Q: The target is thioredoxin reductase from Gammaproteobacteria, possibly a single domain of it: MRPERRNAVKLLILFDIGGSMDAHVKVCEELFSACKTEFKHLEYFYFHNFIYESVWKNNFRRMSERTATLDVLHKYGADYKVVFVGDAAMAPYEVTQPGGSVEHWNEEAGYVWMQRFMEKYKKLIWINPYPKDTWGYTTSTGIIRELVEDRMYR

The starting minibinder is: SELRRLLAFLDRFRSRTRRERRAVRRSPNGSAREDRDLEAIDGFLTDLIAWLAVQDPGLADYYRRIRNQ

Modelled complex:
């Protein structure tokens, strides 16, 4: 009988933390802190609005506590399942432009970072927890849906 | 299996979210904002559970059916 480790769950979750997502952050912290010792290949990080050069393990997002997004891409193999969680609602330049991040300067546009994730991980989705009939009101949601090949779900 | 354990863990949190939402909806002082937030959390957990369960076809049918109840 083969060892059970070959069937281990490998899950990477990236949470948008901003305004409307605060309730999700509290639940996610409670959920994943409670289960992280039991699920050794389950990991989570936070980002603000979109993905850039830095992610964080907590919602304070201090630069001294950042994890480089390149380190995340290096550390977690292509067999990980990746889930982005966020309302995908922001100014389009936050996705399309260097320097578009409202919180920290980003050297590369957010879409470049998303393309790197899409290129590496075959099982990747974006979960938008708000009703799908609201997605048409926001240009950035359409751009992000295209970036993730319409793998956005409610 | 590890997947089944994770799904059970996630489902316990979803059940707690649903109980908390019922309490908010019953309360005279229940917040519409809190109700919407709890609904969004339930939606997130439901979609995450469903997507993970597809990795085990026997579980995918089971969780799909109970999600729609």
């Amino acid at each position: 009988m083969r060892p059970e480790r070959r069937n281990a769950v490998k899950l990477l979750i990236l949470f948008d933390i901003g305004g409307s997502m605060d309730a999700h952050v509290k639940v996610c912290e409670e959920l994943f802190s409670a289960c992280k010792t039991e699920f050794k290949h389950l990991e989570y990080f936070y980002f603000h609005n979109f993905i850039y050069e830095s992610v964080w393990k907590n919602n304070f997002r201090r630069m001294s506590e950042r994890t480089a997004t390149l380190d995340v891409l290096h550390k977690y193999g292509a067999d990980y399942k990746v889930v982005f969680v966020g309302d995908a609602a922001m100014a389009p330049y936050e996705v399309t432009q260097p320097g578009g991040s409202v919180e920290h300067w980003n050297e590369e546009a957010g879409y470049v970072w998303m393309q790197r994730f899409m290129e590496k991980y075959k099982k990747l989705i974006w979960i938008n927890p708000y009703p799908k009939d609201t997605w048409g009101y926001t240009t950035s949601t359409g751009i992000i849906r295209e970036l993730v090949e319409d793998r956005m779900y409610r | 299996s590890e997947l089944r354990r994770l799904l059970a863990f996630l489902d316990r949190f979803r059940s707690r979210t649903r109980r908390e939402r019922r309490a908010v909806r019953r309360s005279p002082n229940g917040s519409a904002r809190e109700d919407r937030d709890l609904e969004a959390i339930d939606g997130f957990l439901t979609d995450l559970i469903a997507w993970l369960a597809v990795q085990d076809p026997g579980l995918a049918d089971y969780y799909r059916r109970i999600r729609n109840q």

A: All structures and effects on binding described here come from computation, and none is measured in an experiment.

Q: The first mutant changes the binder's arginine 16 to glutamate, alanine 40 to valine and leucine 52 to phenylalanine. What happens?

A: Arg16 forms a salt bridge with target Glu30, while Ala40 rests on target Pro129 and Leu52 on target Leu11. Predicted binding is much weaker, with no reliable placement of the binder. A glutamate facing Glu30 could turn attraction into repulsion, though either bulkier replacement may also contribute.

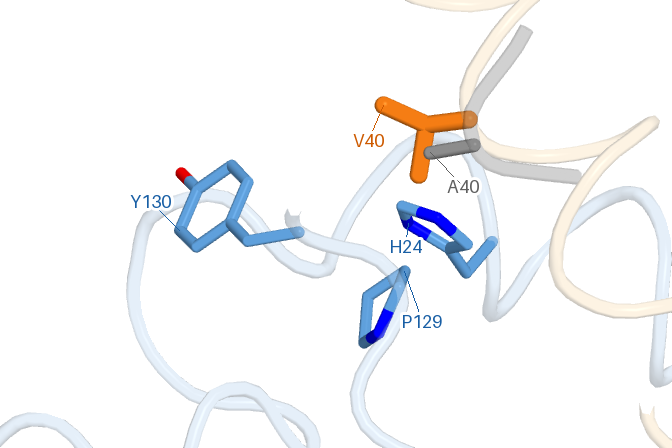
Alanine 40 to valine near target His24, Pro129 and Tyr130, with the old side chain gray, the new one orange and target residues blue. The close-ups each come from a single predicted structure, whose polar contacts are dashed; a bond that most other predictions lack is treated as absent in the text.

Q: What about leucine 48 to methionine alone?

A: Leu48 only grazes the target's Ile13, Val83 and Ile127. The mutation is predicted to be damaging, and the bound arrangement becomes uncertain. Such light contacts do not explain the loss, although branched leucine may fit between the partners better than flexible methionine.

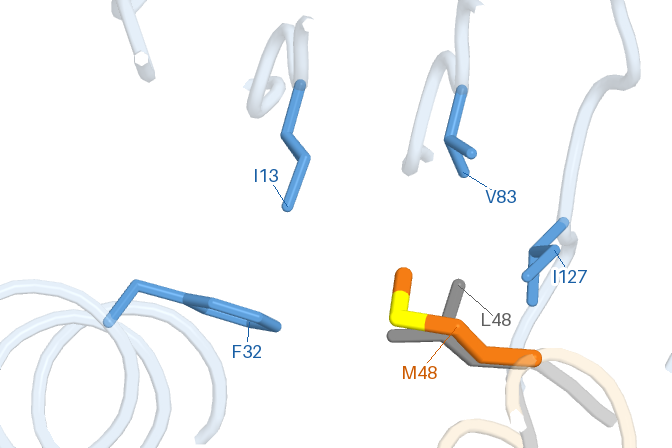
Leucine 48 to methionine beside target Ile13, Phe32, Val83 and Ile127.

Q: And phenylalanine 13 to isoleucine, aspartate 37 to lysine and leucine 45 to lysine?

A: Phe13 lies against target Glu30 and Leu31, Asp37 meets target Ala23, and Leu45 brushes Leu31. Predicted binding is far weaker, and no convincing complex emerges. Losing the ring and putting a charge near Leu31 are plausible costs, but cannot be separated. The starting design remains the baseline.

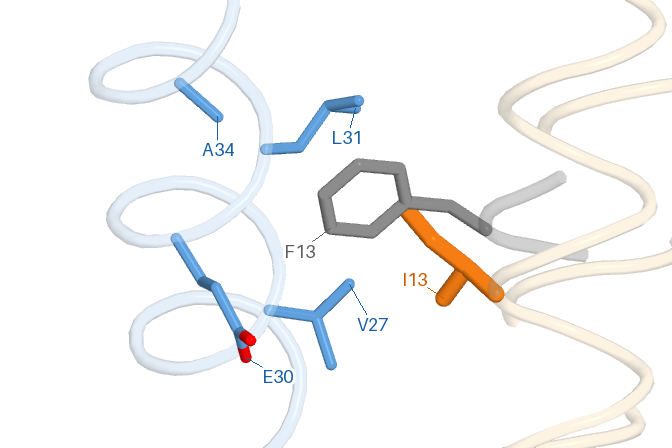
Phenylalanine 13 to isoleucine, overlaid on the baseline pose, with target Val27, Glu30, Leu31 and Ala34.

Q: How does aspartate 47 to valine fare?

A: Asp47, on the binder's second helix, touches target Ile127 and Arg154. Predicted binding is much stronger, and this mutant becomes the baseline. Valine keeps the same partners, so the gain probably comes from better chemistry. Covering nonpolar Ile127 with a carboxylate means stripping water from a charge, a cost valine avoids.

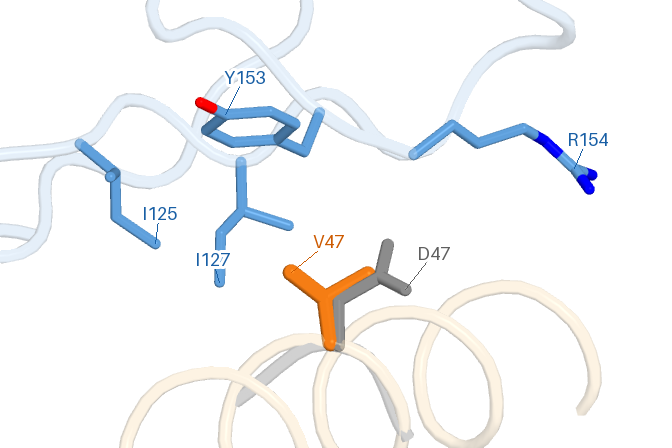
Aspartate 47 to valine among target Ile125, Ile127, Tyr153 and Arg154.

Q: With Val47 in place, what do glutamate 2 to arginine, leucine 48 to methionine and tryptophan 51 to asparagine do?

A: Glu2 contacts the target's Ala8, Val9 and Phe39, and Leu48 skims its hydrophobic strands. Trp51 covers target Lys81, Val83, Lys123, Leu124 and Ile125. The combination is predicted to be severely damaging, leaving the binder's position unresolved. Met48 is already unfavorable alone in the starting design, and giving up the broad tryptophan ring may add to that.

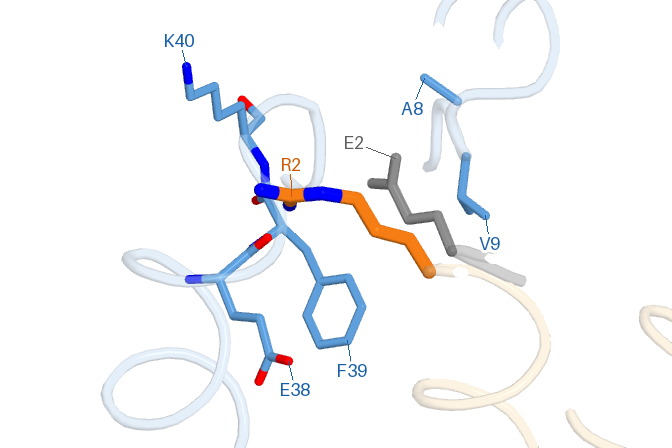
Glutamate 2 to arginine, superimposed on the baseline pose, near target Ala8, Val9, Glu38 and Phe39.

Q: What if the only mutation is leucine 48 to glutamine?

A: Here Leu48 lightly touches target Leu11, Ile13, Val83 and Ile127. With glutamine, predicted binding is far weaker and there is no dependable pose. An amide would find few hydrogen-bond partners among those side chains. Together with the methionine result, this suggests that both shape and hydrophobicity matter, even where contact looks slight.

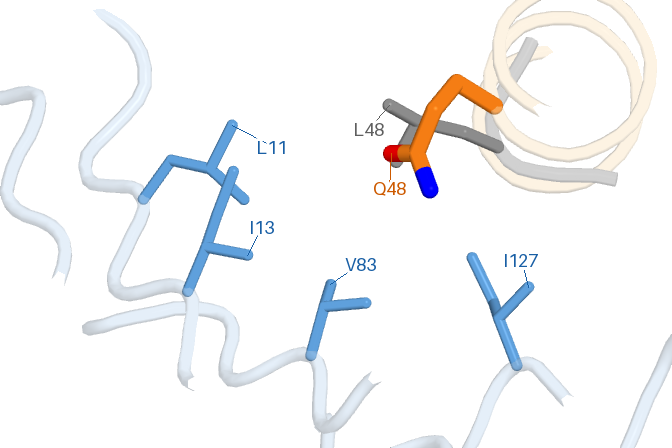
Leucine 48 to glutamine facing target Leu11, Ile13, Val83 and Ile127.

Q: Suppose phenylalanine 9 goes to leucine, leucine 48 to tyrosine and tryptophan 51 to glycine?

A: Phe9 sits on the target helix at Leu31, Ala34 and Cys35, while Leu48 and Trp51 face the strands around target Val83. This set is predicted to be highly damaging, with no trustworthy binding geometry. Tyrosine may crowd position 48, and glycine both removes a side chain and tends to loosen helices. The individual effects are unknown.

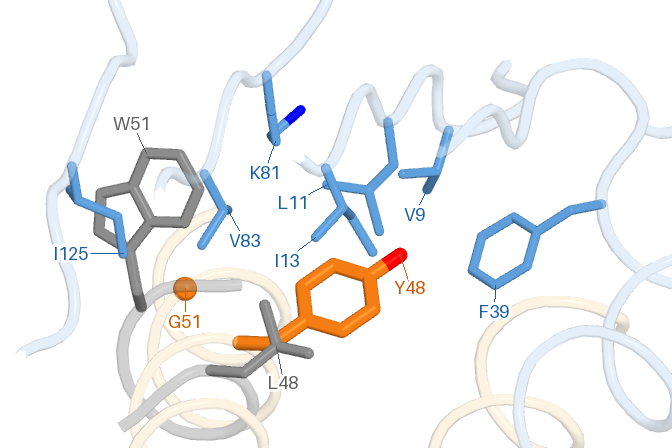
Tryptophan 51 to glycine and leucine 48 to tyrosine, with target Leu11, Ile13, Lys81, Val83 and Ile125.

Q: How about glutamate 2 to tyrosine, leucine 10 to tyrosine and glutamine 55 to arginine?

A: Glu2 lies by target Ala8, Val9 and Phe39, and Leu10 meets target Leu31. Gln55 touches target Lys81 and hydrogen-bonds to target Lys123. Predicted binding comes out much weaker, and the docking is uncertain. Arginine could be repelled by those lysines, or the tyrosines could be too bulky.

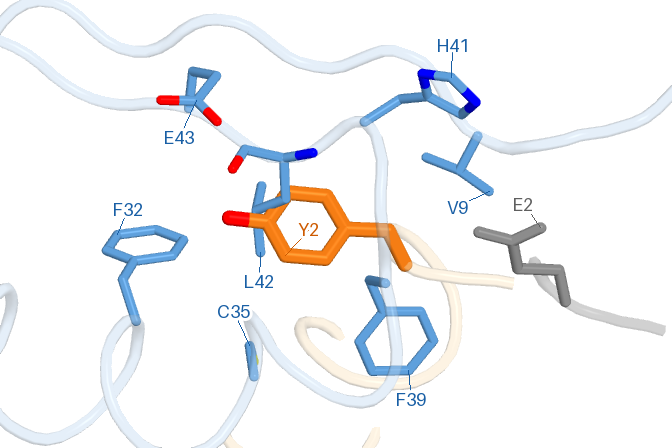
Glutamate 2 to tyrosine, laid over the baseline pose, with target Val9, Cys35, Phe39 and Leu42.

Q: What follows from aspartate 37 to leucine, phenylalanine 44 to asparagine and tryptophan 51 to glutamate?

A: Asp37 touches target Ala23, Phe44 nestles among target Phe15, His24, Val85 and Ile127, and Trp51 spans target Val83 and Ile125. The mutations are predicted to be very damaging together, and no credible complex forms in the model. Replacing two aromatic rings with polar groups probably leaves the hydrophobic strands poorly covered.

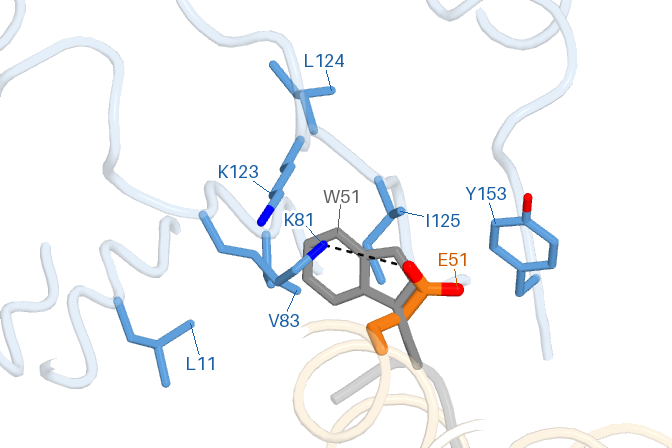
Tryptophan 51 to glutamate near target Lys81, Val83, Lys123 and Ile125.

Q: And phenylalanine 13 to leucine, phenylalanine 44 to isoleucine and leucine 45 to lysine?

A: Phe13 leans on target Val27, Glu30 and Leu31, Phe44 occupies the site by target Phe15, and Leu45 just reaches Leu31. Predicted binding is much weaker, without a well-defined pose. The smaller side chains may underfill the space the rings leave, but Lys45, shared with an earlier unfavorable mutant, could also be responsible.

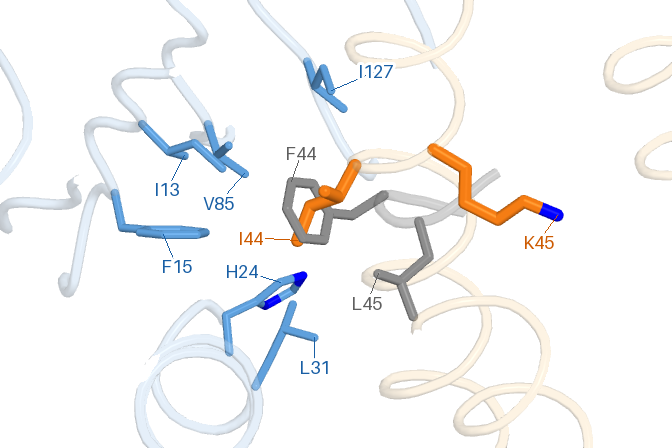
Phenylalanine 44 to isoleucine and leucine 45 to lysine, placed on the baseline pose, with target Phe15, His24, Leu31, Val85 and Ile127.

Q: What does valine 47 to asparagine do?

A: Val47 contacts target Ile127 and Arg154. Asparagine is predicted to be strongly damaging. It stays against Arg154 and hydrogen-bonds to its backbone, but leaves Ile127. Elsewhere, binder Arg5 gains a hydrogen bond to the backbone of target Glu38, and binder Phe44 reaches target Cys28. Since aspartate and asparagine both trail valine, nonpolar cover for Ile127 seems worth more than an added hydrogen bond.

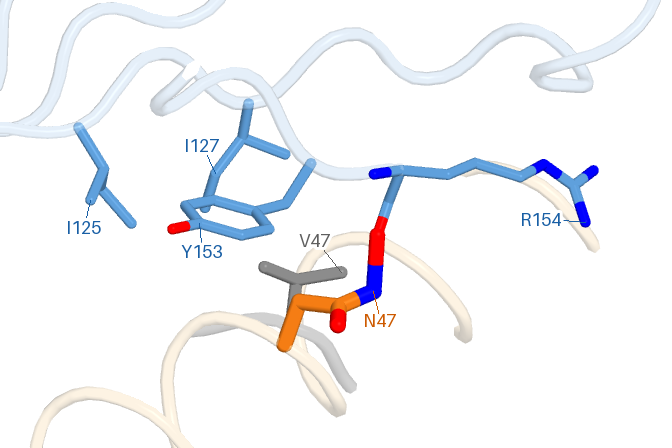
Valine 47 to asparagine beside target Ile125, Ile127, Tyr153 and Arg154.

Q: What about glutamate 39 to aspartate?

A: Glu39 makes a salt bridge with target Arg154. The shorter acid is predicted to be tolerated, with little change either way, and the baseline keeps glutamate. Asp39 preserves the bridge, suggesting that either length reaches the flexible arginine. Binder Phe9 also picks up target Glu38, to no evident benefit.

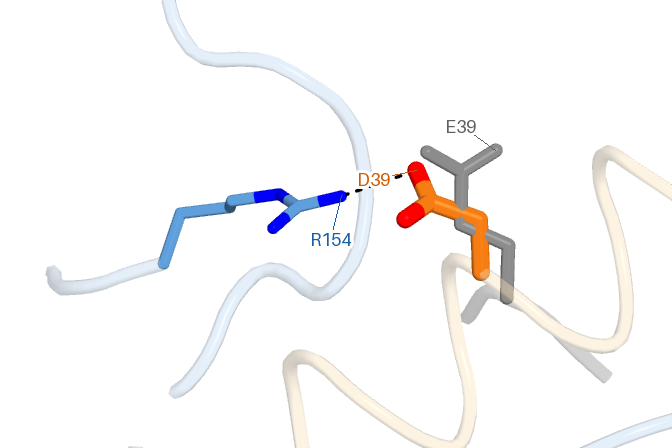
Glutamate 39 to aspartate next to target Arg154.

Q: Now take phenylalanine 9 to isoleucine, glutamate 39 to aspartate and tryptophan 51 to phenylalanine. What is the result?

A: Phe9 touches target Leu31, Ala34 and Cys35, Glu39 pairs with target Arg154, and Trp51 covers the strands from target Lys81 and Val83 across to Ile125. Predicted binding is stronger, and all three mutations enter the baseline.

Ile9 contacts target Cys35 and Phe39, Asp39 keeps the bridge, and Phe51 retains the tryptophan's partners except Leu124. Binder Ala40, Val47 and Leu48 settle against target Pro129, Tyr153 and Leu11 respectively, although binder Gln55 loses its Lys81 contact and Lys123 hydrogen bond. Asp39 is neutral alone, so the smaller hydrophobic residues may let the helices seat better, though neither can be credited individually.

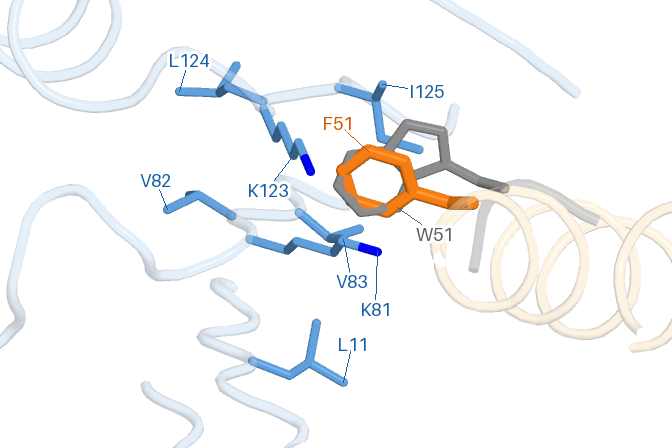
Tryptophan 51 to phenylalanine against target Lys81, Val83, Lys123, Leu124 and Ile125.

Q: How do leucine 3 to asparagine, arginine 33 to leucine and phenylalanine 51 to tyrosine compare with that baseline?

A: Leu3 rests on target Val9, Arg33 has no lasting target contact, and Phe51 lies on target Lys81, Val83, Lys123 and Ile125. Predicted binding is far weaker. Asn3 hydrogen-bonds to the target backbone at Asn7 and Val9, Tyr51 does so at Lys123, and Leu33 stays clear.

Despite some new packing by the second helix, the first loses its hold in places: binder Glu2 gives up its hydrogen bond to Val9, Leu6 leaves Val9, and Ile9 leaves target Cys35. The new polar contacts apparently do not compensate, but the responsible mutation is unclear.

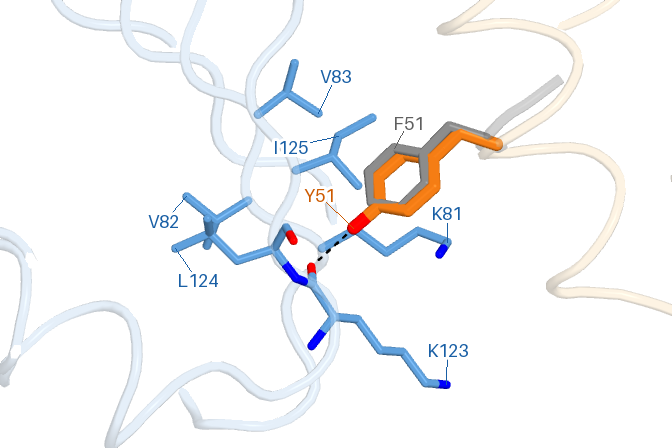
Phenylalanine 51 to tyrosine with target Lys81, Val83, Lys123 and Ile125.

Q: And glycine 43 to alanine, glycine 58 to glutamate and aspartate 61 to alanine?

A: Gly43 hardly reaches target Arg154, and Gly58 and Asp61, in the third helix, make no persistent target contact. The set is predicted to be advantageous and becomes the baseline. Ala43 packs against target Pro129 and Arg154, binder Ala40 gains target Tyr130, and Glu58 and Ala61 remain off the interface. The methyl group may fill a small gap, but all three replacements also tend to favor helices, so the benefit could be shared.

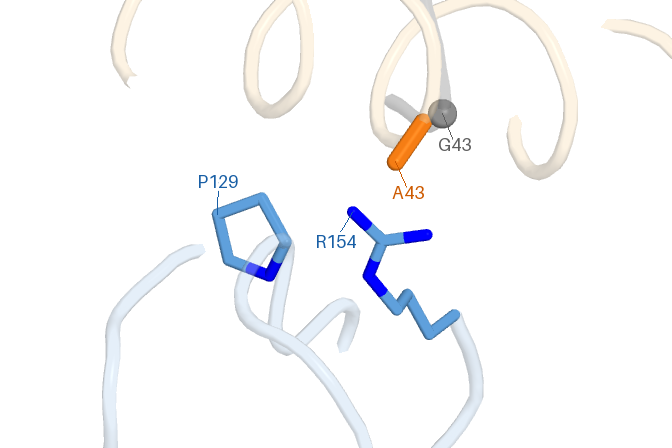
Glycine 43 to alanine beside target Pro129 and Arg154.

Q: What happens with arginine 5 to leucine, arginine 16 to valine and alanine 43 to phenylalanine?

A: Arg5 touches target Phe39 and forms a salt bridge with target Glu38, Arg16 pairs with target Glu30, and Ala43 meets target Pro129 and Arg154. Predicted binding is much weaker, and the binder cannot be placed reliably. Both salt-bridging arginines disappear while a large ring enters a space that suits alanine, and any of these could contribute.

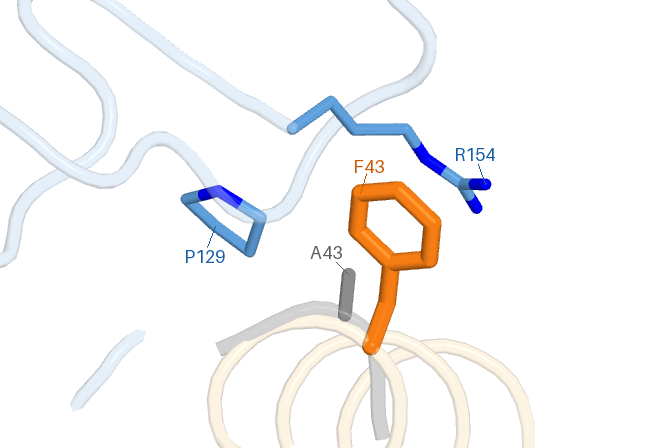
Alanine 43 to phenylalanine near target Pro129 and Arg154.

Q: Which design is best overall?

A: It is the baseline carrying Ile9, Asp39, Ala43, Val47, Phe51, Glu58 and Ala61. Its modelled interface is confident, and its predicted binding is much stronger than the starting design's.

Its sequence is: SELRRLLAILDRFRSRTRRERRAVRRSPNGSAREDRDLDAIDAFLTVLIAFLAVQDPELAAYYRRIRNQ

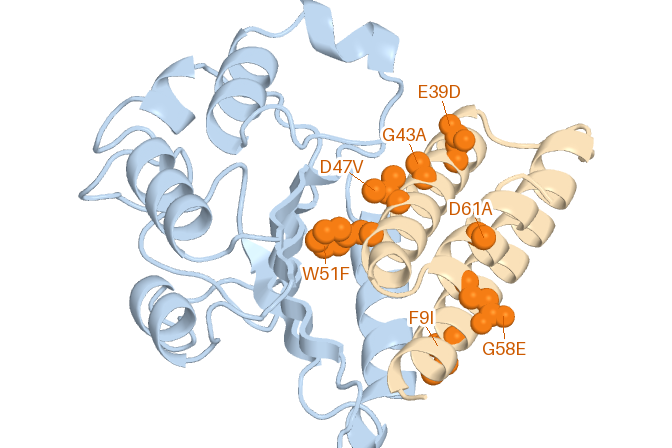
The whole final complex, with the target pale blue, the binder pale orange and side chains that differ from the start as orange spheres.

Q: What does this target want from a binder?

A: The predictions favor a hydrophobic face on the second helix, with Phe44, Val47, Leu48 and Phe51 covering the target's strands. The clearest evidence is for valine at 47, against target Ile127, and leucine at 48, near target Leu11. Small residues at 40 and 43 appear to suit target Pro129.

On the first helix, the favored design sets Leu3, Leu6, Ile9, Leu10 and Phe13 along target Val9, Phe39, Cys35 and Leu31. Binder Arg5 and Arg16 pair with target Glu38 and Glu30, and either acid at 39 pairs with target Arg154.

The predictions disfavor polar residues at 47 or 48, and methionine at 48. Less certainly, because the mutations come in groups, they argue against losing the rings at 13, 44 and 51, removing the salt-bridging arginines, putting lysine at 45, or adding bulk at 40 and 43.